# Designing a minibinder for a GNAT family acetyltransferase

How can a small protein grip a surface that is both charged and greasy? At this site on a GNAT family acetyltransferase from Actinomycetes, arginines and an aspartate lie close to a tryptophan, a leucine and proline-bearing loops. A binder must cover nonpolar surface without stripping water from polar groups that then find no partner. All structures and binding effects described here come from computer prediction, not from experiments.

The target sequence: MRSAERQPTTGVRVVPWTGDQFGDRVDEAMAIYVAAMGYPEYTGAQRAVSARKHVAHEGFACRAALLPDDTLVGFAYGYTTAPGQWWHDLVRRALAREHNTEWLDDAFELSELHVLPEHQGAGLGREVLLSLAGSLAHRAVLLSTPDSDTRAFRMYRSLGFVDLARNYLFPGDARPFAVLGASLPLTTATAD

The starting binder, 64 residues long: MRKTREEYLKILKDLAEKNKENEVAVALYLAIIDTIEADPEMTEDAIYETIKDHGENSKIYIEL

Structure prediction before any mutation:
């Protein structure tokens, strides 16, 4: 493989993918998930099973970041959040404690947003998120993310995401999460 | 073979009480109960599928 010291960032294009296009390349997408999160390799195959189910959810929308040779280097997807979905039902309880359940009434759940590590730090994740969110008709976009001062957390806040719940523990995960939401369309946080 | 709405709610409420020392399990059971109770029209098939999905995602067994 080529050395990571060569960083061809020019010509990255962010494009919409249908559910079929995402499904056809879901294993590549989950390899990015594994690399970006630093998870064990076996988690990719496990997450791919869930991702294939998500493709069938109402309101599925996806963006892919592609090099000129069609290499996938980043992606995001989500769908309309609705009662009966695991994330929705658990988050609703967390938001109820904060009096924030109205945020779920017409919302897109951003389920995954990842960029290969060698392509991070140049704003690609922000570009993918803005492209995806710009296509949505929902009132809001919601997500959960580890509740710590990460680059991702700071990026979300710079785009107008606010804390809807903090220090939340999902079943099966010992890491505390924050639930964040932003009204759509997203705004860029630029000072005059 | 589906249980009634009331039978599913009883199973979940009993599980929440039996497992009250396990905050994670209680949170899961209560999330499902809240979803069912908020939708009076939720069919028994939809309740079953919701319970199954939540157990699978959380790795917490729910005997139906």
């Amino acid at each position: 493989m080529r050395s990571a010291e060569r960083q061809p960032t020019t010509g990255v294009r962010v494009v919409p993918w249908t559910g079929d296009q995402f499904g056809d390349r879901v294993d590549e997408a989950m390899a990015i998930y594994v690399a970006a999160m630093g998870y064990p390799e076996y988690t990719g195959a496990q997450r791919a099973v869930s991702a294939r189910k998500h493709v069938a959810h109402e309101g599925f929308a996806c963006r892919a970041a592609l090099l000129p040779d069609d290499t996938l280097v980043g992606f995001a997807y989500g769908y309309t959040t609705a009662p009966g979905q695991w994330w929705h039902d658990l988050v609703r309880r967390a938001l109820a404690r904060e009096h924030n359940t109205e945020w779920l009434d017409d919302a897109f759940e951003l389920s995954e947003l990842h960029v290969l590590p060698e392509h991070q730090g140049a704003g690609l994740g922000r570009e993918v998120l803005l492209s995806l969110a710009g296509s949505l008709a929902h009132r809001a976009v919601l997500l959960s993310t580890p509740d710590s001062d990460t680059r991702a957390f700071r990026m979300y806040r710079s785009l107008g995401f606010v804390d809807l719940a903090r220090n939340y523990l999902f079943p099966g995960d010992a890491r505390p999460f924050a639930v964040l939401g932003a009204s759509l369309p997203l705004t860029t946080a630029t000072a005059d | 073979m589906r249980k009634t709405r009331e039978e599913y709610l009883k199973i979940l409420k009993d599980l929440a009480e039996k497992n009250k020392e396990n905050e994670v399990a209680v949170a899961l059971y209560l999330a499902i109960i809240d979803t069912i109770e908020a939708d009076p029209e939720m069919t028994e098939d939809a309740i079953y599928e919701t319970i199954k999905d939540h157990g699978e995602n959380s790795k917490i067994y729910i005997e139906l």

The binder meets the target with its second and third helices. On helix 2, Leu30 rests against the target's Arg93, and Asp34 forms a salt bridge with it. The binder's Ala31 sits against target Asp89, Leu90 and Arg93, while its Thr35 hydrogen-bonds to Asp89 and its Val24 touches target Pro171. From helix 3, His54, Asn57 and Ser58 gather around the target's Trp86.

Each trial mutates the best design so far, called the parent, and is compared with it. All mutations are in the binder.

## Trial 1: Asp34 to Pro, Ser58 to Pro, Ile60 to Val

Is any binding benefit predicted from these mutations? None: they are a large liability, and the variant has no reliable placement on the target.

In the parent, Asp34 pairs with target Arg93, Ser58 hydrogen-bonds to target Trp86, and the loop residue Ile60 only grazes target Pro171. Proline can make neither polar interaction and tends to disrupt helices. The prolines are therefore likely causes, although no mutation is tested alone.

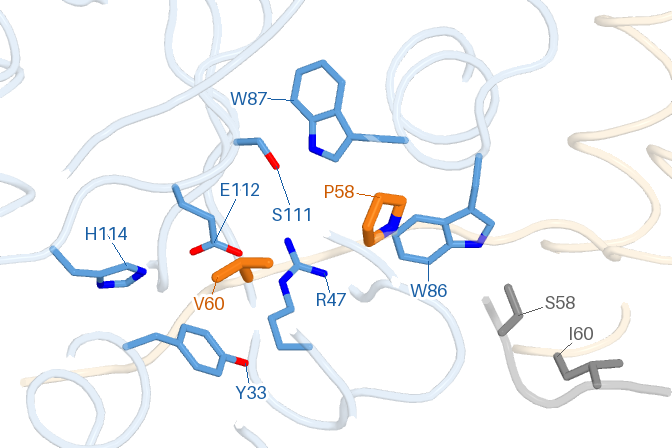
Ser58 to Pro and Ile60 to Val, laid onto the parent's pose near target Trp86 and Trp87, with old side chains in gray, new ones in orange and target residues in blue. These views use one predicted model apiece and draw its polar contacts as dashes; the text goes by what most predictions agree on, which may be fewer bonds.

## Trial 2: Leu28 to Ile, Leu30 to Phe, Ala31 to Asn

Would this variant be expected to bind less well than the parent? Yes, less well, and its position on the target is uncertain.

All three sites are on helix 2. Leu28 lightly brushes target Trp86, Leu90 and Pro171, and Leu30 lies against target Arg93. Ala31 fits against target Asp89, Leu90 and Arg93, where a larger, polar asparagine may lack room, but the effects cannot be separated.

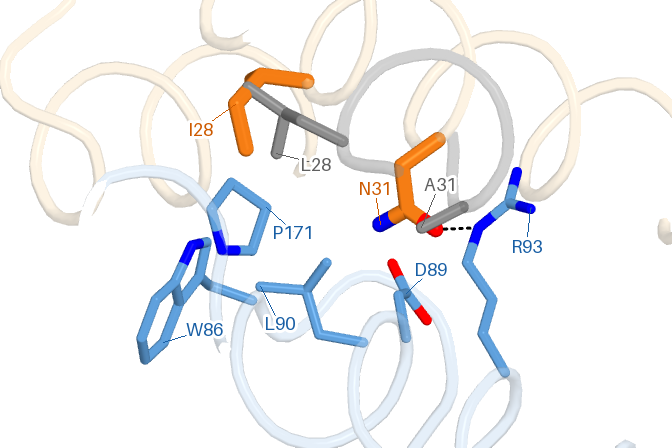
Ala31 to Asn and Leu28 to Ile, with target Trp86, Asp89, Leu90, Arg93 and Pro171.

## Trial 3: Asp34 to Glu

Should this variant be considered a downgrade? Yes, a predicted downgrade, with no dependable binding arrangement.

Glutamate keeps the charge that Asp34 offers the target's Arg93 but holds it one carbon farther out. The extra length may suit the salt bridge poorly in this parent, though there are no trustworthy new contacts to confirm that.

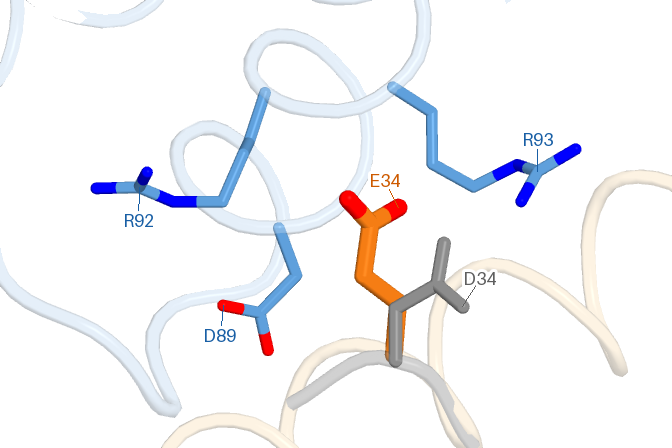
Asp34 to Glu, laid onto the parent's pose beside target Asp89, Arg92 and Arg93.

## Trial 4: Pro40 to Lys

What binding outcome is computed for this mutation? Impaired binding, with the placement of the binder in doubt.

Pro40 sits in a loop and makes no consistent contact with the target, so contacts do not explain the result. Proline restricts the backbone, and replacing it might loosen the link between the two binding helices.

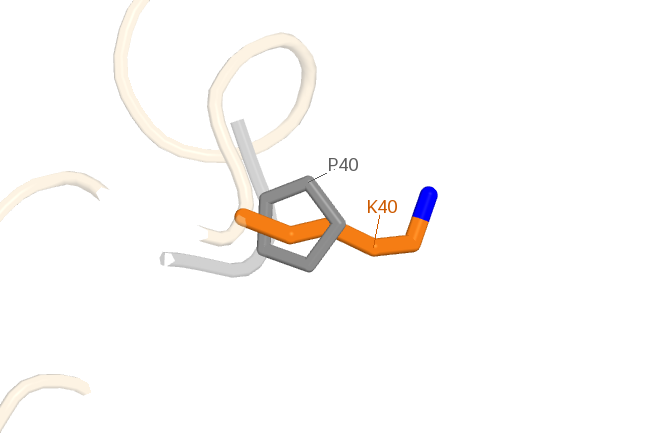
Pro40 to Lys, with no target residue close enough to be drawn.

## Trial 5: Leu30 to Ala

Is predicted binding preserved, improved or reduced? Preserved, and the starting design remains the parent.

Alanine still touches the target's Arg93, as leucine does. Elsewhere, the binder's Asp53 gains a hydrogen bond to the backbone of target Trp86. Either the rest of the leucine side chain contributes little here, or the new bond offsets its loss.

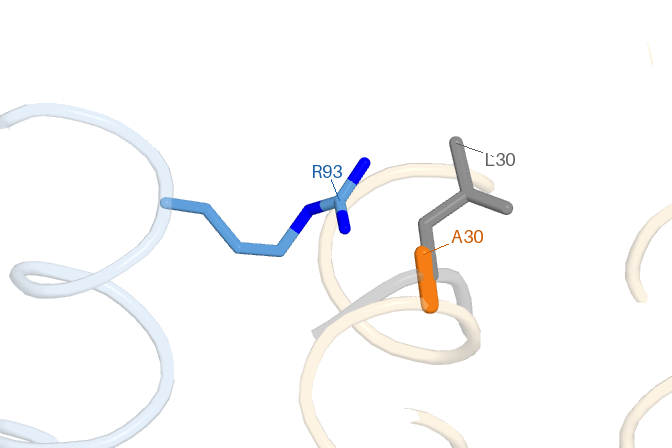
Leu30 to Ala beside target Arg93.

## Trial 6: Thr35 to Val, Thr50 to Ile, Ser58 to Leu

Do these mutations bring any predicted benefit? None. They are a severe liability and leave the complex poorly defined.

Each replaces a hydroxyl-bearing side chain with a hydrocarbon. In the parent, Thr35 hydrogen-bonds to target Asp89, Thr50 lies against target Gly84, and Ser58 hydrogen-bonds to target Trp86. The new side chains cannot make such bonds, and added grease plausibly fails to compensate, though the individual costs are unknown.

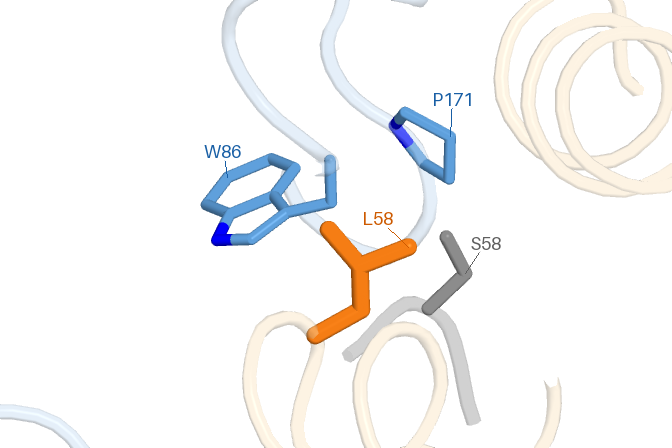
Ser58 to Leu, with target Trp86 and Pro171.

## Trial 7: Leu30 to Phe

Would this variant bind less well than the parent? No, it is predicted to bind far better, and it becomes the new parent.

Both side chains rest against the target's Arg93, so the contacts alone do not account for the gain. A flat aromatic ring can lie favorably against arginine, which is one possible contribution in this parent. The same mutation is part of trial 2, showing how a helpful change can be hidden by its companions.

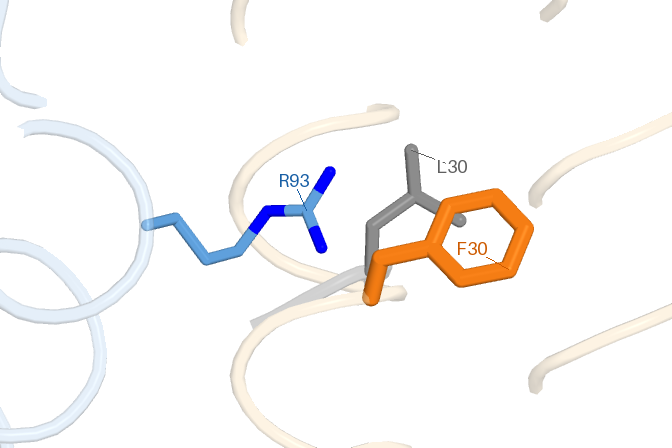
Leu30 to Phe beside target Arg93.

## Trial 8: Ala27 to Asp

Does this mutation count as a downgrade? No, it is a large predicted upgrade, and Asp27 is carried forward with Phe30.

Ala27, on helix 2, hydrogen-bonds to the target's Arg93 through its backbone. Aspartate forms salt bridges with target Arg93 and Arg97 and a hydrogen bond to target Tyr168. The likely explanation is that its carboxylate lands among positive charges and hydrogen-bond donors that a methyl group cannot use.

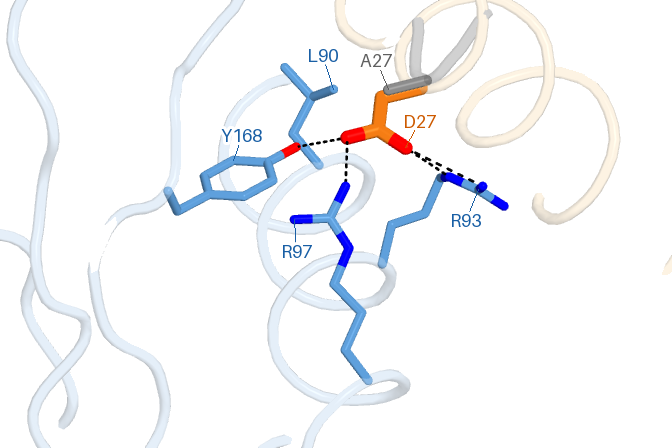
Ala27 to Asp, with target Leu90, Arg93, Arg97 and Tyr168.

## Trial 9: Phe30 to Trp, Glu56 to His, Ile60 to Ser

How does modelled binding respond to this combination? It is badly impaired, and no convincing complex emerges.

Phe30 lies against target Arg93, while Glu56 and Ile60 only skim target Lys53 and Pro171, respectively. Tryptophan may be too bulky, or losing a negative charge near the lysine may matter. Neither idea is tested separately.

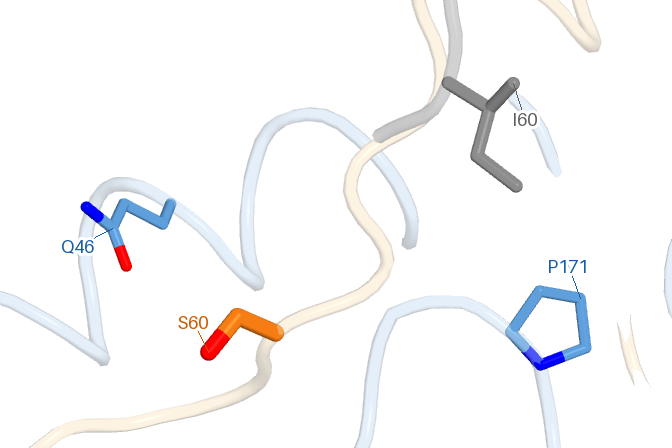
Ile60 to Ser, laid onto the parent's pose near target Gln46 and Pro171.

## Trial 10: His54 to Tyr

Is binding predicted to be preserved, improved or reduced? Greatly reduced.

His54, on helix 3, nestles against target Gln85, Trp86 and Asp89 and hydrogen-bonds to Asp89. Tyrosine keeps these interactions, touches target Gly84, and adds hydrogen bonds to the backbone from Gly84 to Trp86. However, the binder's Ala31 loses contact with target Arg93, and its Thr35 no longer sits snugly against Asp89. The larger ring may ease helix 2 away, so that local gains cost more elsewhere.

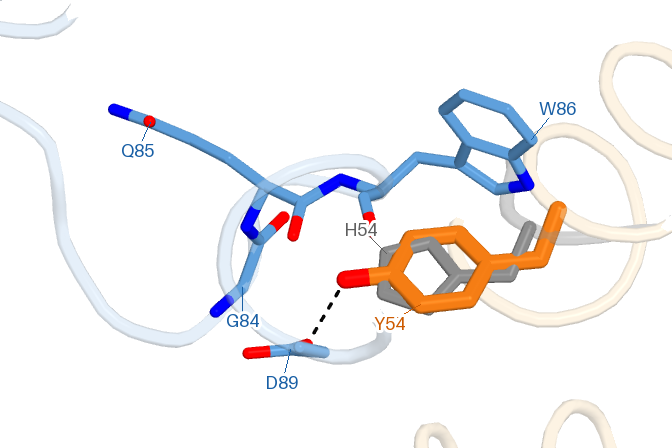
His54 to Tyr, with target Gly84, Gln85, Trp86 and Asp89.

## Trial 11: Asn57 to Ser, Lys59 to Arg, Ile60 to Val

Is there any computed benefit from these mutations? None; together they are a major liability.

Serine touches target Trp86 as Asn57 does, but loop positions 59 and 60 lose their faint contacts with target Gly172 and Pro171. The binder also shifts. Its Asp27 loses the hydrogen bond to target Tyr168, its His54 leaves target Gln85, and its Ser58 loses a backbone hydrogen bond with Gly172. These modest substitutions seem to unsettle the whole interface, though none can be singled out.

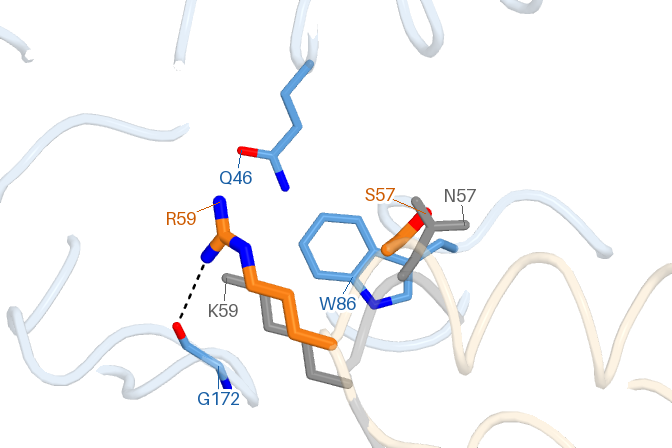
Lys59 to Arg and Asn57 to Ser, with target Gln46, Trp86 and Gly172.

## Trial 12: Phe30 to Tyr

Would this variant be expected to bind less well? No, about as well, and the parent keeps Phe30.

Tyrosine lies against the target's Arg93 just as phenylalanine does. Its added hydroxyl gains no hydrogen bond to the target and apparently causes no obstruction.

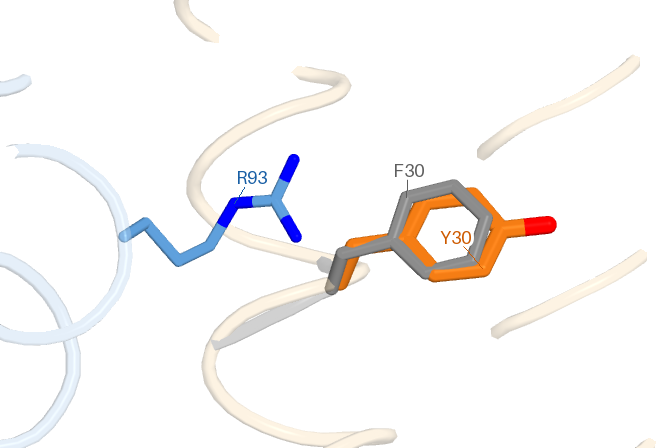
Phe30 to Tyr beside target Arg93.

## Trial 13: Asp27 to Tyr, Ala31 to Val, Thr35 to Trp

Should we regard this variant as a downgrade? Yes, a steep predicted downgrade, with no credible docking arrangement.

All three mutations enlarge the binding face of helix 2. They remove the carboxylate that pairs with target Arg93 and Arg97, add bulk where Ala31 meets target Leu90, and take away the hydroxyl that bonds to target Asp89. Lost polar partners and crowding could both contribute.

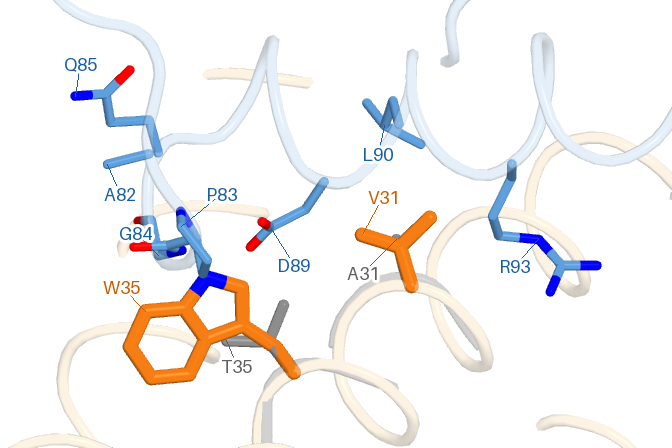
Thr35 to Trp and Ala31 to Val, laid onto the parent's pose near target Pro83, Asp89, Leu90 and Arg93.

## Trial 14: Phe30 to Ile

What is the modelled outcome of this mutation? Essentially unchanged binding, so the parent stays.

Isoleucine keeps the contact with target Arg93. The binder's Lys59 gains a hydrogen bond to the backbone of target Gly172, while its Ala31 loses touch with target Leu90 and its Asp34 loses the salt bridge to Arg93. With Asp27 present, position 30 appears not to need a ring, which limits the aromatic explanation offered in trial 7.

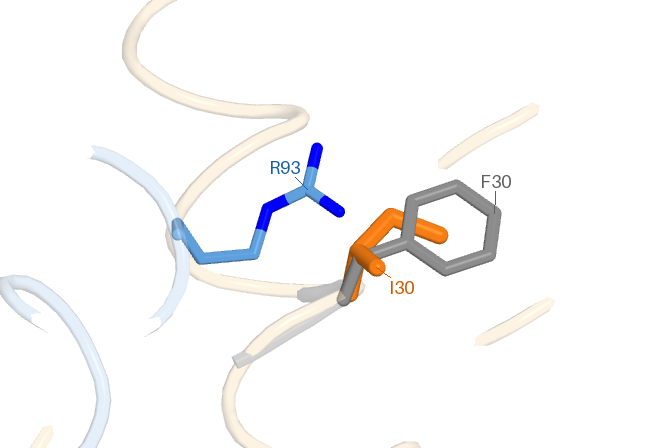
Phe30 to Ile beside target Arg93.

## Trial 15: Asp34 to Lys

Does this mutation preserve, improve or reduce predicted binding? It reduces it sharply, and the binder cannot be placed with any certainty.

Asp34 pairs with the target's Arg93, and target Arg92 is close by. Lysine brings a positive charge to both. Since trial 14 loses the salt bridge with little net effect, repulsion probably matters here beyond the missing bond.

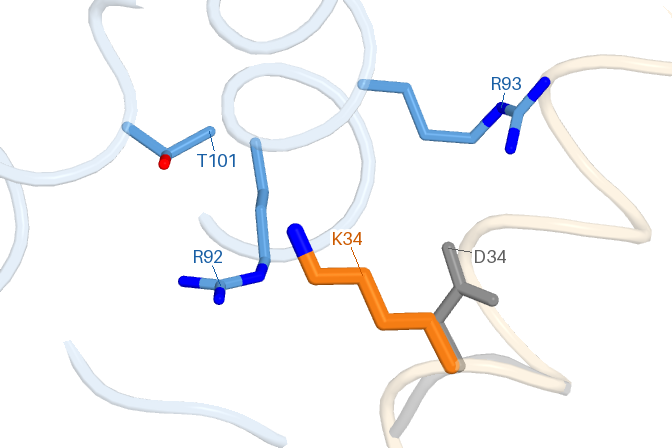
Asp34 to Lys, laid onto the parent's pose near target Arg92, Arg93 and Thr101.

## Trial 16: Glu23 to Ala

Is any benefit predicted from this mutation? No benefit and no harm, and the parent is retained.

Position 23 is on helix 2, but neither glutamate nor alanine makes a lasting contact with the target. An acid in the general neighborhood of target Arg97 seems to add little unless it engages a partner.

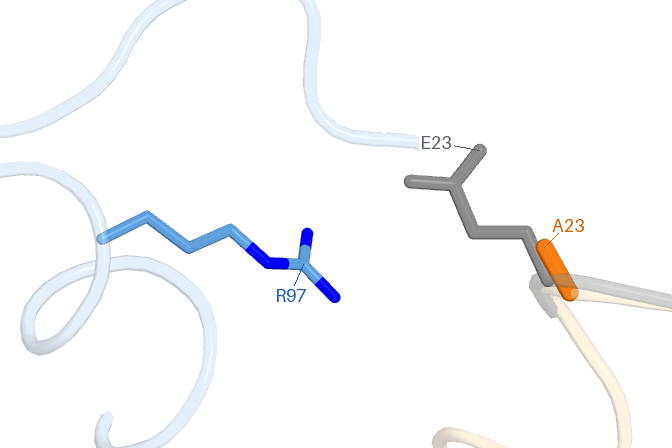
Glu23 to Ala, with target Arg97.

## Trial 17: Asp27 to Gly, Thr50 to Gln, Ile60 to Glu

Would this variant bind less well than the parent? Yes, it is predicted to bind far less well.

Glycine gives up the salt bridges to target Arg93 and Arg97 and the hydrogen bond to target Tyr168, leaving a backbone hydrogen bond to Arg93. Gln50 grazes target Gly84, as threonine does, and also Asp89. Glu60 loses isoleucine's faint touch on target Pro171. Trial 8 makes the missing aspartate the leading suspect, although the other mutations may contribute.

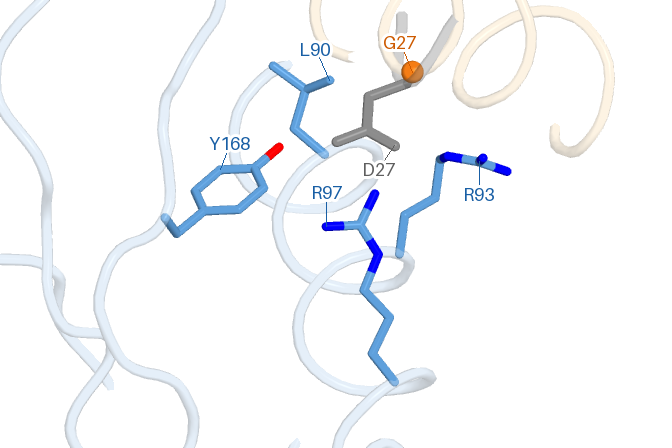
Asp27 to Gly, with target Leu90, Arg93, Arg97 and Tyr168.

## Trial 18: Phe30 to Leu, Asp34 to Glu, Lys59 to Glu

Is this variant a downgrade from the parent? No, it is a predicted upgrade, and all three mutations are kept.

Leucine maintains the contact with target Arg93, and Glu59 brushes target Gly172 as lysine does. Where Asp34 pairs only with Arg93, Glu34 forms salt bridges with both target Arg92 and Arg93 and lies along Arg93. That longer reach may help, but no mutation is isolated here. Asp34 to Glu alone is unfavorable in trial 3, so its value appears to depend on the surrounding sequence, which now includes Asp27 and Glu59.

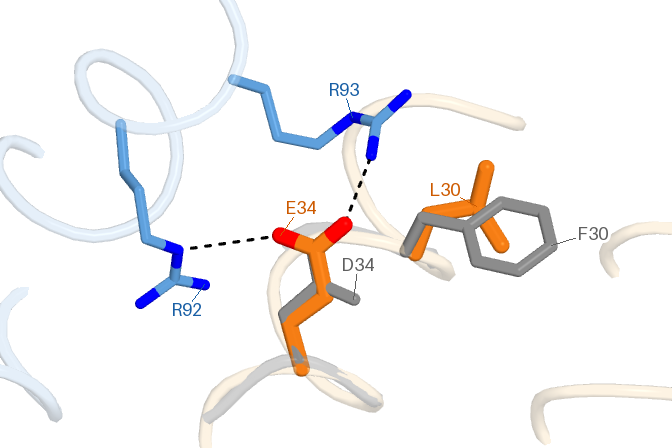
Asp34 to Glu and Phe30 to Leu, with target Arg92 and Arg93.

## The final design

The best design overall is the variant from trial 18: MRKTREEYLKILKDLAEKNKENEVAVDLYLAIIETIEADPEMTEDAIYETIKDHGENSEIYIEL

It differs from the start by Ala27 to Asp, Asp34 to Glu and Lys59 to Glu, with position 30 back at leucine. It is predicted to bind far better than the starting design, and its interface is modelled with confidence.

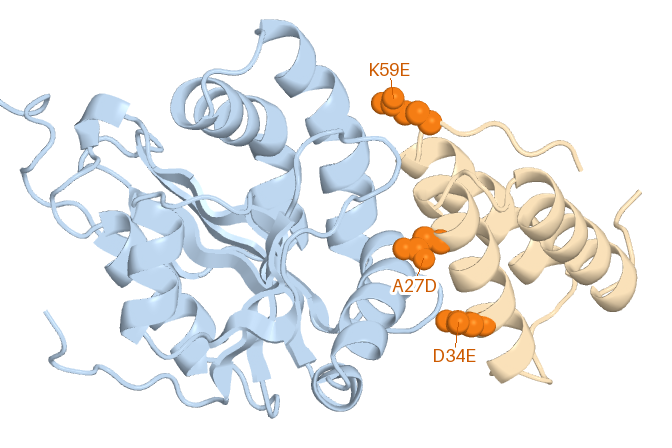
The whole final complex, with the target in pale blue, the binder in pale orange and the side chains that differ from the start as orange spheres.

## What this target wants from a binder

The predictions favor acids on helix 2 that reach the target's arginines. The clearest case is aspartate at binder position 27, engaging target Arg93, Arg97 and Tyr168. Position 34 also suits an acid, with the choice of aspartate or glutamate depending on context. Between them, position 30 rests against Arg93 and accepts several aliphatic or aromatic side chains, whose merit varies with the parent.

The rest of the favored interface relies on a close fit. The binder's small Ala31 sits against target Asp89, Leu90 and Arg93, and its Thr35 hydrogen-bonds to target Asp89 and Arg92. Its His54 also bonds to Asp89 and joins Asn57 and Ser58 around target Trp86, while its Val24 covers target Leu169 and Pro171. Of these binder residues, only His54 is mutated alone, so the evidence for the others is weaker.

The predictions argue against lysine at binder position 34, tyrosine at 54 and replacing the loop's Pro40 with lysine. They also disfavor combinations that remove Asp27, put prolines into the binding helices, enlarge Ala31, or strip the hydroxyls from Thr35 and Ser58.